User: Which surface of this bacterial flavodoxin-like domain-containing protein does my nanobody cover?
Target: MSNQSIKIIYASTSGNVEVVCDTVAEFLKEKGIESELFRSEQTSIDLIRENSLFLFATSTWENGTLNPFYMKLYKEMNELDLTGKRAGFIGLGDIRYEPVLFCAGLDVLKKRFTEKGGEEIHVNLKLNGDPYEFLDTVVKIWVDNFIKVLNKENDSKK
Starting nanobody: DVQLVESGGGLVHPGGSLRLSCAASGRTSSIYVVGWFRQAPGKDREFVAAIFLLGGATYYADSVQGRFTISRDNDKNSVYLQMNSLKPEDTAVYYCAADEDFSVSILSGFGDYWGRGTQVTVSS

Model: Numbering each chain sequentially, it covers the target's strand around K126, the helical face from F134 to N145, and loop residues including I95 and V123. Every structure and binding verdict here is a prediction from a modelled interface, not a measurement.

User: Does S108G make the nanobody a weaker binder?

Model: Yes, it is predicted to be far weaker. In CDR3, S108 rests against target I95, whereas the glycine mutant has no reliable pose. Removing the side chain may make the loop too flexible.

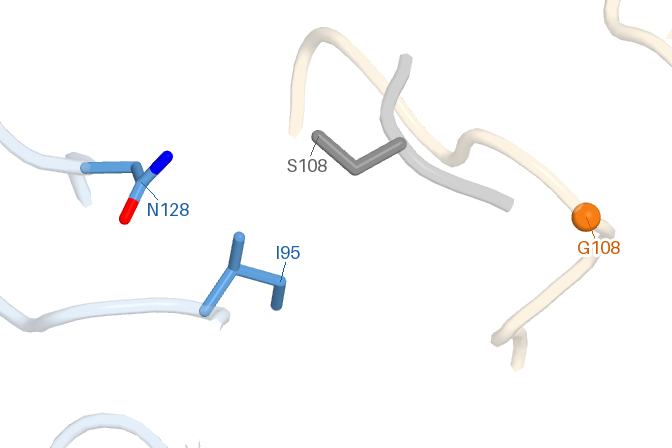
S108G laid onto the earlier pose near target I95 and N128, with the old side chain gray, the new orange and target residues blue. Each close-up shows one of several predicted models, with close polar atoms joined by dashes; the description keeps to bonds found in a majority of the models.

User: Characterise the effect of Y32N on binding.

Model: Unfavourable: predicted binding suffers. Both side chains at this CDR1 position touch target V123, but small, polar asparagine probably covers valine less well than an aromatic ring does.

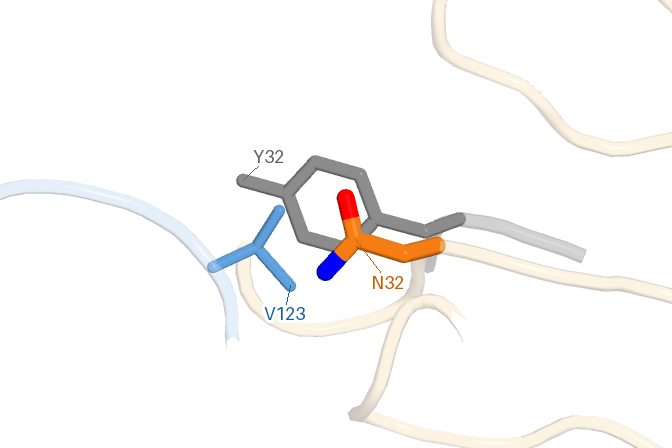
Y32N beside target V123.

User: What is your best estimate: does V104T strengthen, weaken or preserve binding?

Model: It strengthens it, by this prediction, and becomes the current lead. This CDR3 residue keeps its backbone hydrogen bond with target K126 and its packing on F134 and V138, while trading packing on L127 and N128 for a hydrogen bond to N128's backbone. Binder S108 also leaves target I95 to bond with N128. Threonine adds a hydroxyl to valine's branched shape, which seems to suit this partly polar site.

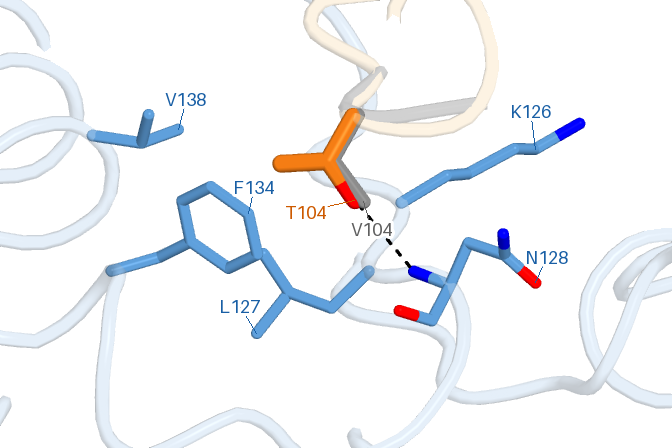
V104T among target K126, L127, N128, F134 and V138.

User: Determine whether S105N retains, exceeds or falls short of the current lead's binding.

Model: It falls far short in the prediction. Serine touches target F102; asparagine also reaches I95, and binder S103 gains a hydrogen bond to target K126's backbone. Those additions don't explain the drop, though a larger polar group may fit poorly between hydrophobic residues.

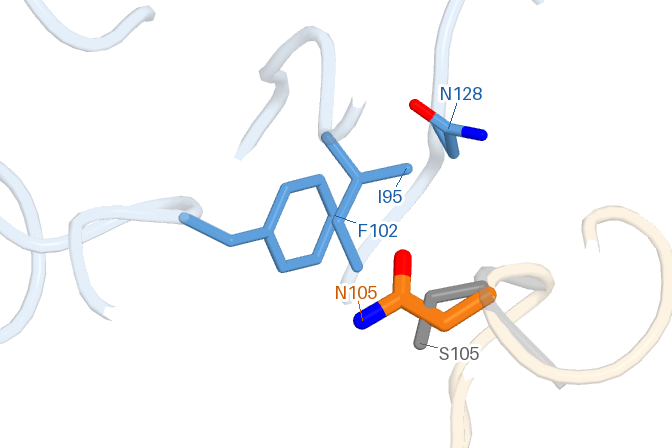
S105N near target I95, F102 and N128.

User: Is F52V+F102Y a stronger or weaker binder than the current lead?

Model: Much weaker, as modelled, with no dependable pose. In the lead, CDR2's F52 lies on target V138, while binder F102 sits among V123, L125, V138, I141 and W142. One edit removes a ring and the other adds a hydroxyl, and this mutant alone cannot separate them.

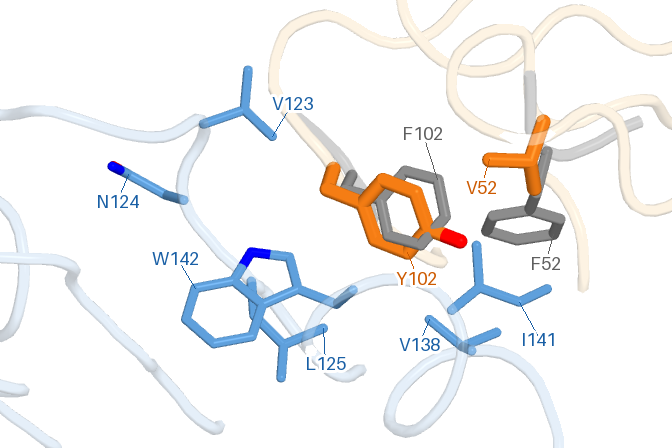
F52V+F102Y with target V123, L125, V138, I141 and W142.

User: Is it true, as my colleague thinks, that Y32M+F110W binds more poorly than the current lead?

Model: Yes, the prediction agrees. Methionine still touches target V123, and tryptophan in CDR3 meets I95 and P99 as phenylalanine does. With the same partners, the contacts leave the loss unexplained.

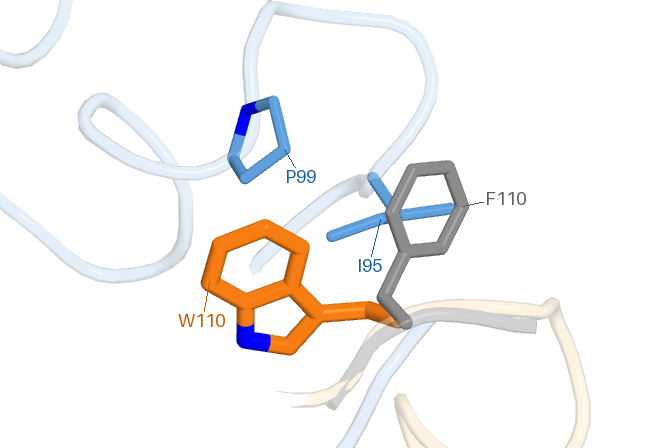
F110W beside target I95 and P99.

User: Does Y59H+T104D weaken binding?

Model: Yes, greatly, by prediction. CDR2's Y59 packs on target F134 and V138 and hydrogen-bonds to T137, whereas histidine only grazes E133. Aspartate keeps the bonds to target K126 and N128 but loses V138 and brings charge beside F134. Either edit could weaken the hold on the helix.

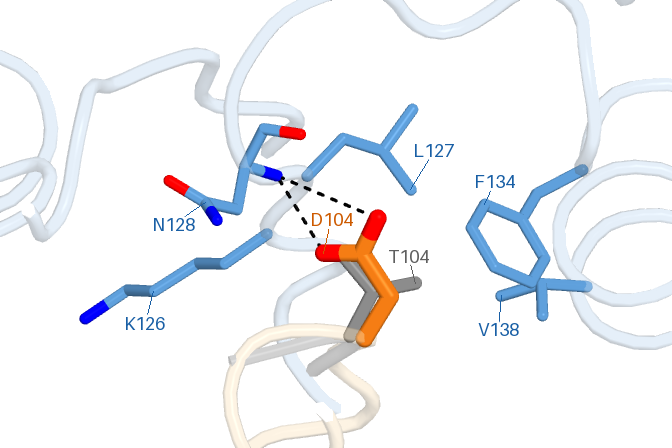
T104D among target K126, N128, F134 and V138.

User: How would you characterise T104V+L107K?

Model: Very unfavourable for predicted binding, and no convincing pose emerges. Valine gives up the hydrogen bond to target N128, but the starting design docks with that valine. Suspicion therefore falls on lysine, which puts a charge where CDR3's L107 lies against target F134.

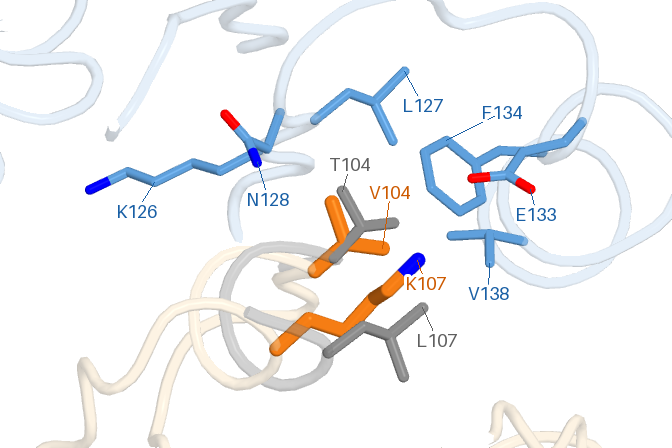
T104V+L107K near target N128, E133, F134 and V138.

User: Would you estimate that T104S+L107I strengthens, weakens or preserves binding?

Model: It weakens it sharply, by this estimate. Serine keeps the hydrogen bonds to target K126 and N128 but, lacking threonine's methyl, loses V138. Isoleucine still touches target F134, with a different shape. The N128 bond appears insufficient by itself, though either edit may be responsible.

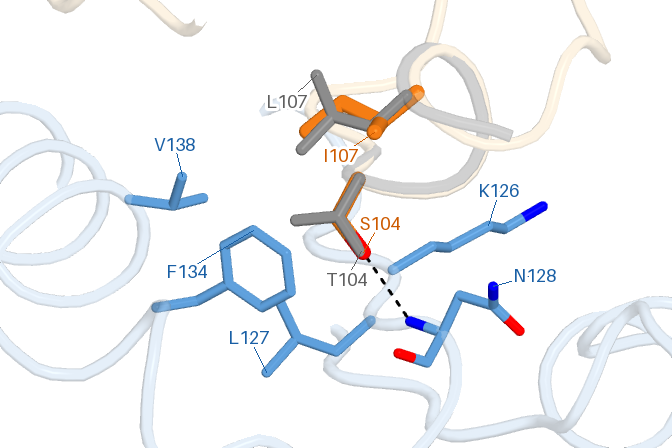
T104S+L107I with target K126, N128, F134 and V138.

User: Does Y32H+L54I retain, exceed or fall short of the current lead's binding?

Model: It is predicted to fall short. Histidine stays on target V123, and isoleucine in CDR2 stays on N145. The contacts offer no explanation, although replacing binder Y32 again coincides with a loss.

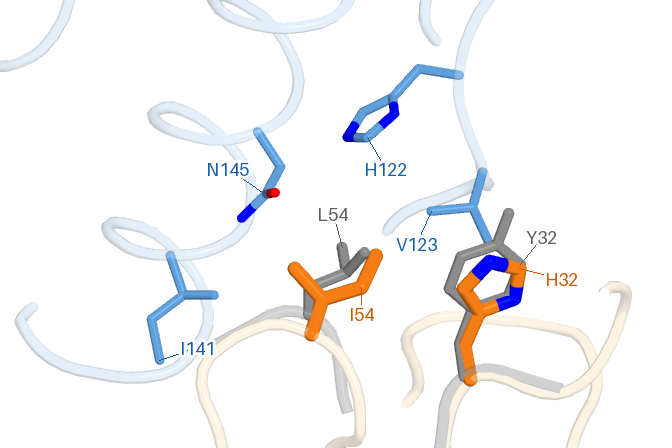
Y32H+L54I near target H122, V123, I141 and N145.

User: Is F102Y alone stronger or weaker than the current lead?

Model: Neither: it is predicted to be about on par, and the lead stays. Tyrosine keeps the backbone bonds with target N124 and K126 and most of the packing, losing I141, while binder L54 picks up target W142. The hydroxyl seems tolerated, which points to F52V, alone or in combination, as the trouble in the earlier pair.

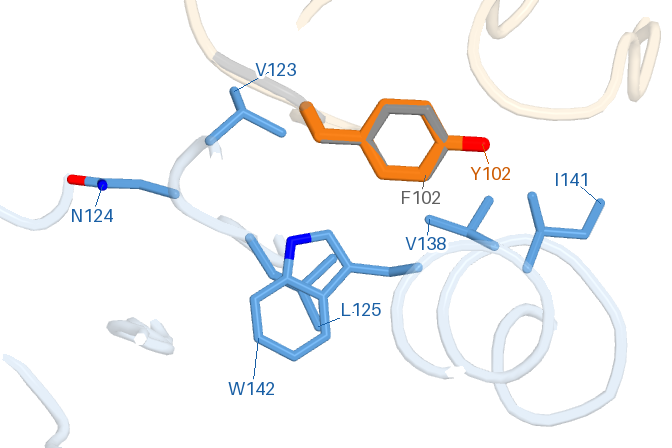
F102Y among target V123, L125, V138, I141 and W142.

User: My colleague thinks T104I+F110G binds more poorly than the current lead. Is that so?

Model: Yes, far more poorly in the model. Isoleucine packs much as valine does but has no hydroxyl for target N128, and binder S108 loses its bond there too, returning to I95. Glycine gives up phenylalanine's contacts with target I95 and P99. Both losses plausibly matter.

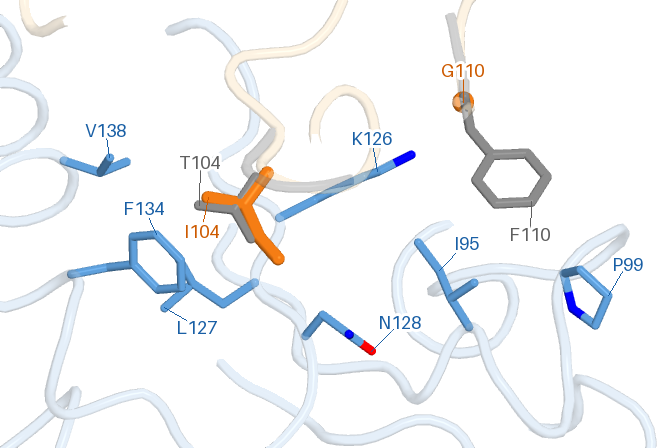
T104I+F110G with target I95, P99, N128, F134 and V138.

User: Does F52L+D101E make a weaker binder?

Model: Yes, a far weaker one is predicted, without a trustworthy pose. In the lead, D101 forms a salt bridge with target K126; glutamate keeps the charge but may misplace it. Leucine removes the ring lying on target V138. Both mutants lacking F52 lose their pose, but each carries a second edit.

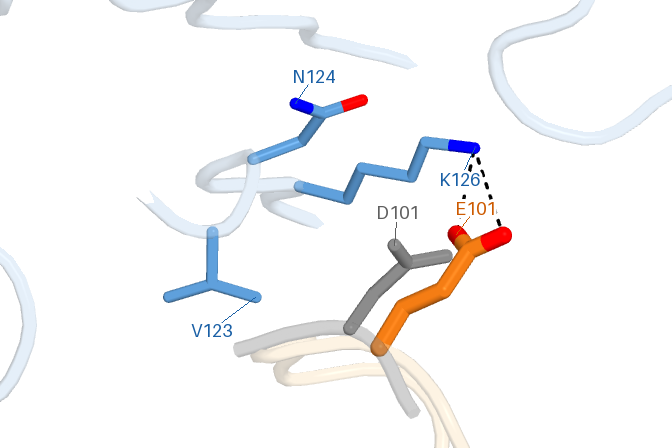
D101E near target V123, N124 and K126.

User: Characterise the effect of E100R+S105A.

Model: Favourable: predicted binding improves, making this the current lead. Binder position 100 only brushes target V123 with either charge, and alanine keeps serine's contact with target F102. A small nonpolar group may suit that ring, or the charge reversal may suit this acidic target. The contacts cannot tell which.

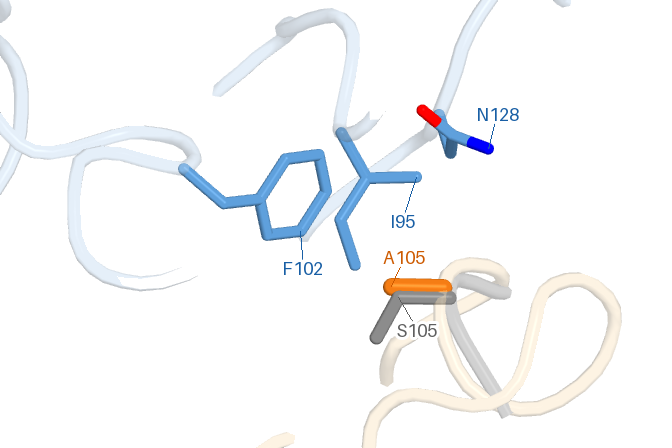
S105A near target I95, F102 and N128.

User: What is your estimate for L54T+Y59I: strengthened, weakened or preserved binding?

Model: Weakened, by this prediction. Threonine replaces leucine's packing on target N145 with hydrogen bonding. Isoleucine keeps target F134 but loses tyrosine's contact with V138 and bond to T137. The new polar contacts may not repay the lost packing.

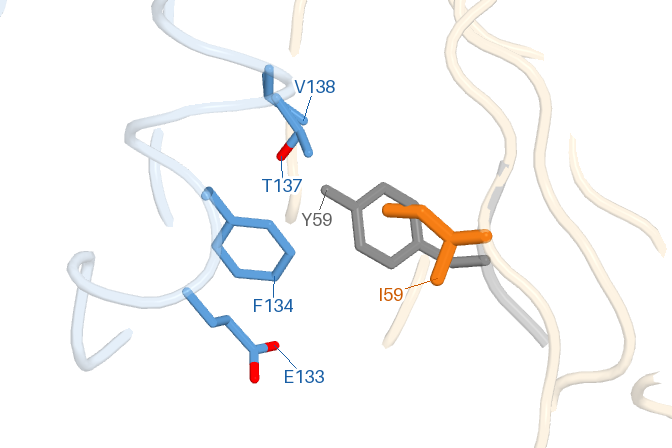
Y59I near target E133, F134, T137 and V138.

User: Determine whether Y32S+F102N retains, exceeds or falls short of the current lead's binding.

Model: It falls far short, as computed, and the pose shifts. Serine still touches target V123. Asparagine bonds to target E120 and N124 but loses L125, V138, I141, W142 and the backbone pairing with K126. Binder F52 slides toward that vacated patch, while L54 and Y59 lose target N145 and F134 respectively. This suggests the ring at binder 102 anchors the pose, though Y32S may contribute.

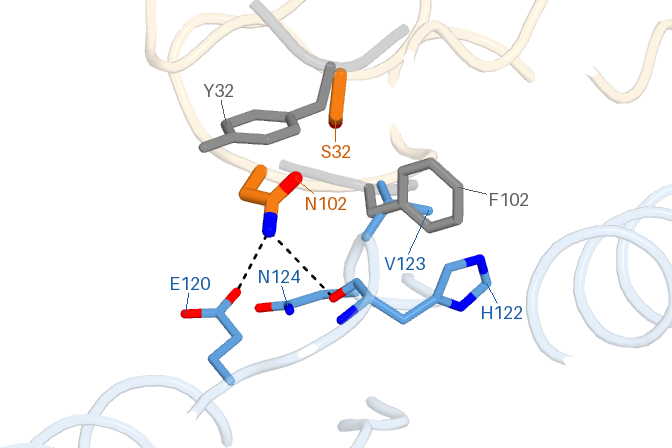
Y32S+F102N near target E120, H122, V123 and N124, with the old binder laid onto the new pose.

User: Is A57L+F110H stronger or weaker than the current lead?

Model: Stronger by prediction, so it takes over as the current lead. In CDR2, alanine hardly reaches target I141, whereas leucine packs against T137, V138 and I141. Histidine keeps the contact phenylalanine has with target I95. Fuller coverage of the helix is a plausible cause, but neither edit appears alone.

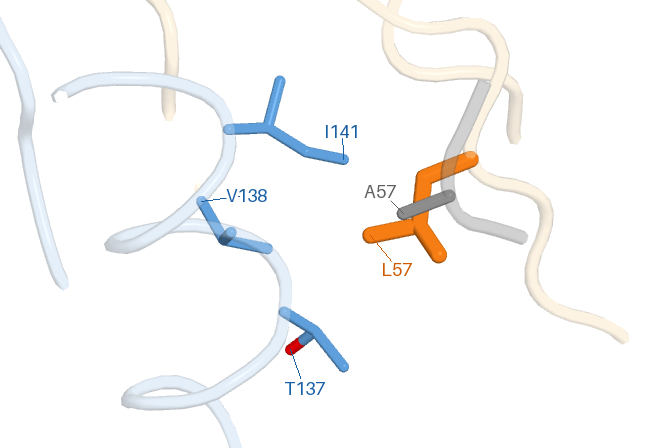
A57L beside target T137, V138 and I141.

User: Is my colleague right that L107M binds more poorly than the current lead?

Model: No, predicted binding is comparable, and the lead is unchanged. Methionine lies on target F134 as leucine does, so a flexible hydrophobic chain seems an adequate substitute.

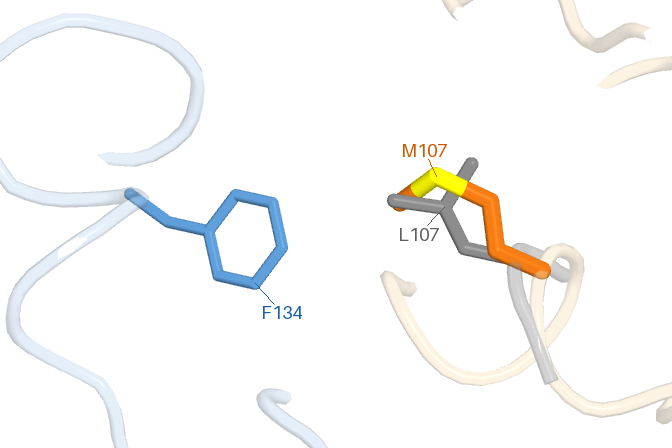
L107M beside target F134.

User: Which design comes out best overall?

Model: The one carrying A57L+E100R+V104T+S105A+F110H, which has a confident modelled interface and is predicted to bind far better than the starting nanobody.
Final sequence: DVQLVESGGGLVHPGGSLRLSCAASGRTSSIYVVGWFRQAPGKDREFVAAIFLLGGLTYYADSVQGRFTISRDNDKNSVYLQMNSLKPEDTAVYYCAADRDFSTAILSGHGDYWGRGTQVTVSS

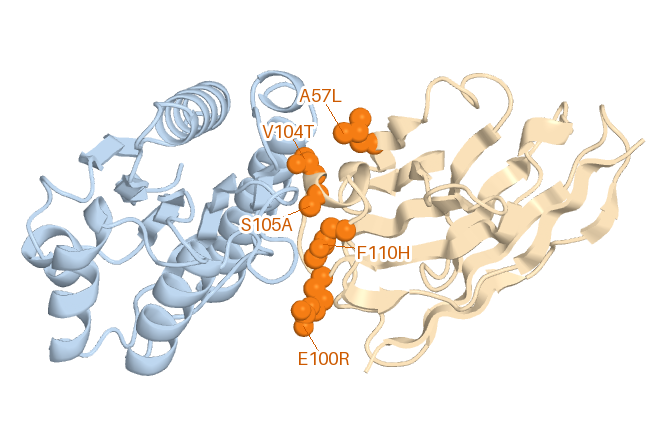
The final complex, with the target pale blue, the binder pale orange and side chains that differ from the start as orange spheres.

User: What does this target want from a binder?

Model: The predictions favor a CDR3 that pairs its backbone with target N124 and K126, with phenylalanine or tyrosine at binder 102 on the hydrophobic patch and D101 beside target K126. Threonine does best at binder 104, apparently by combining a hydrogen bond to target N128 with packing on V138. Binder 105 seems best kept small, 107 takes leucine or methionine against target F134, and serine at 108 also bonds to N128.

Elsewhere they favor binder Y32 on target V123, and binder F52, L54, L57 and Y59 along the helix. R100 and H110 belong to the best design, but their separate worth is unknown.

They disfavor glycine at binder 108 and asparagine at 32 or 105. Less certainly, because the evidence comes from paired edits, they argue against charge beside target F134 and against stripping the rings from binder 52, 59, 102 or 110.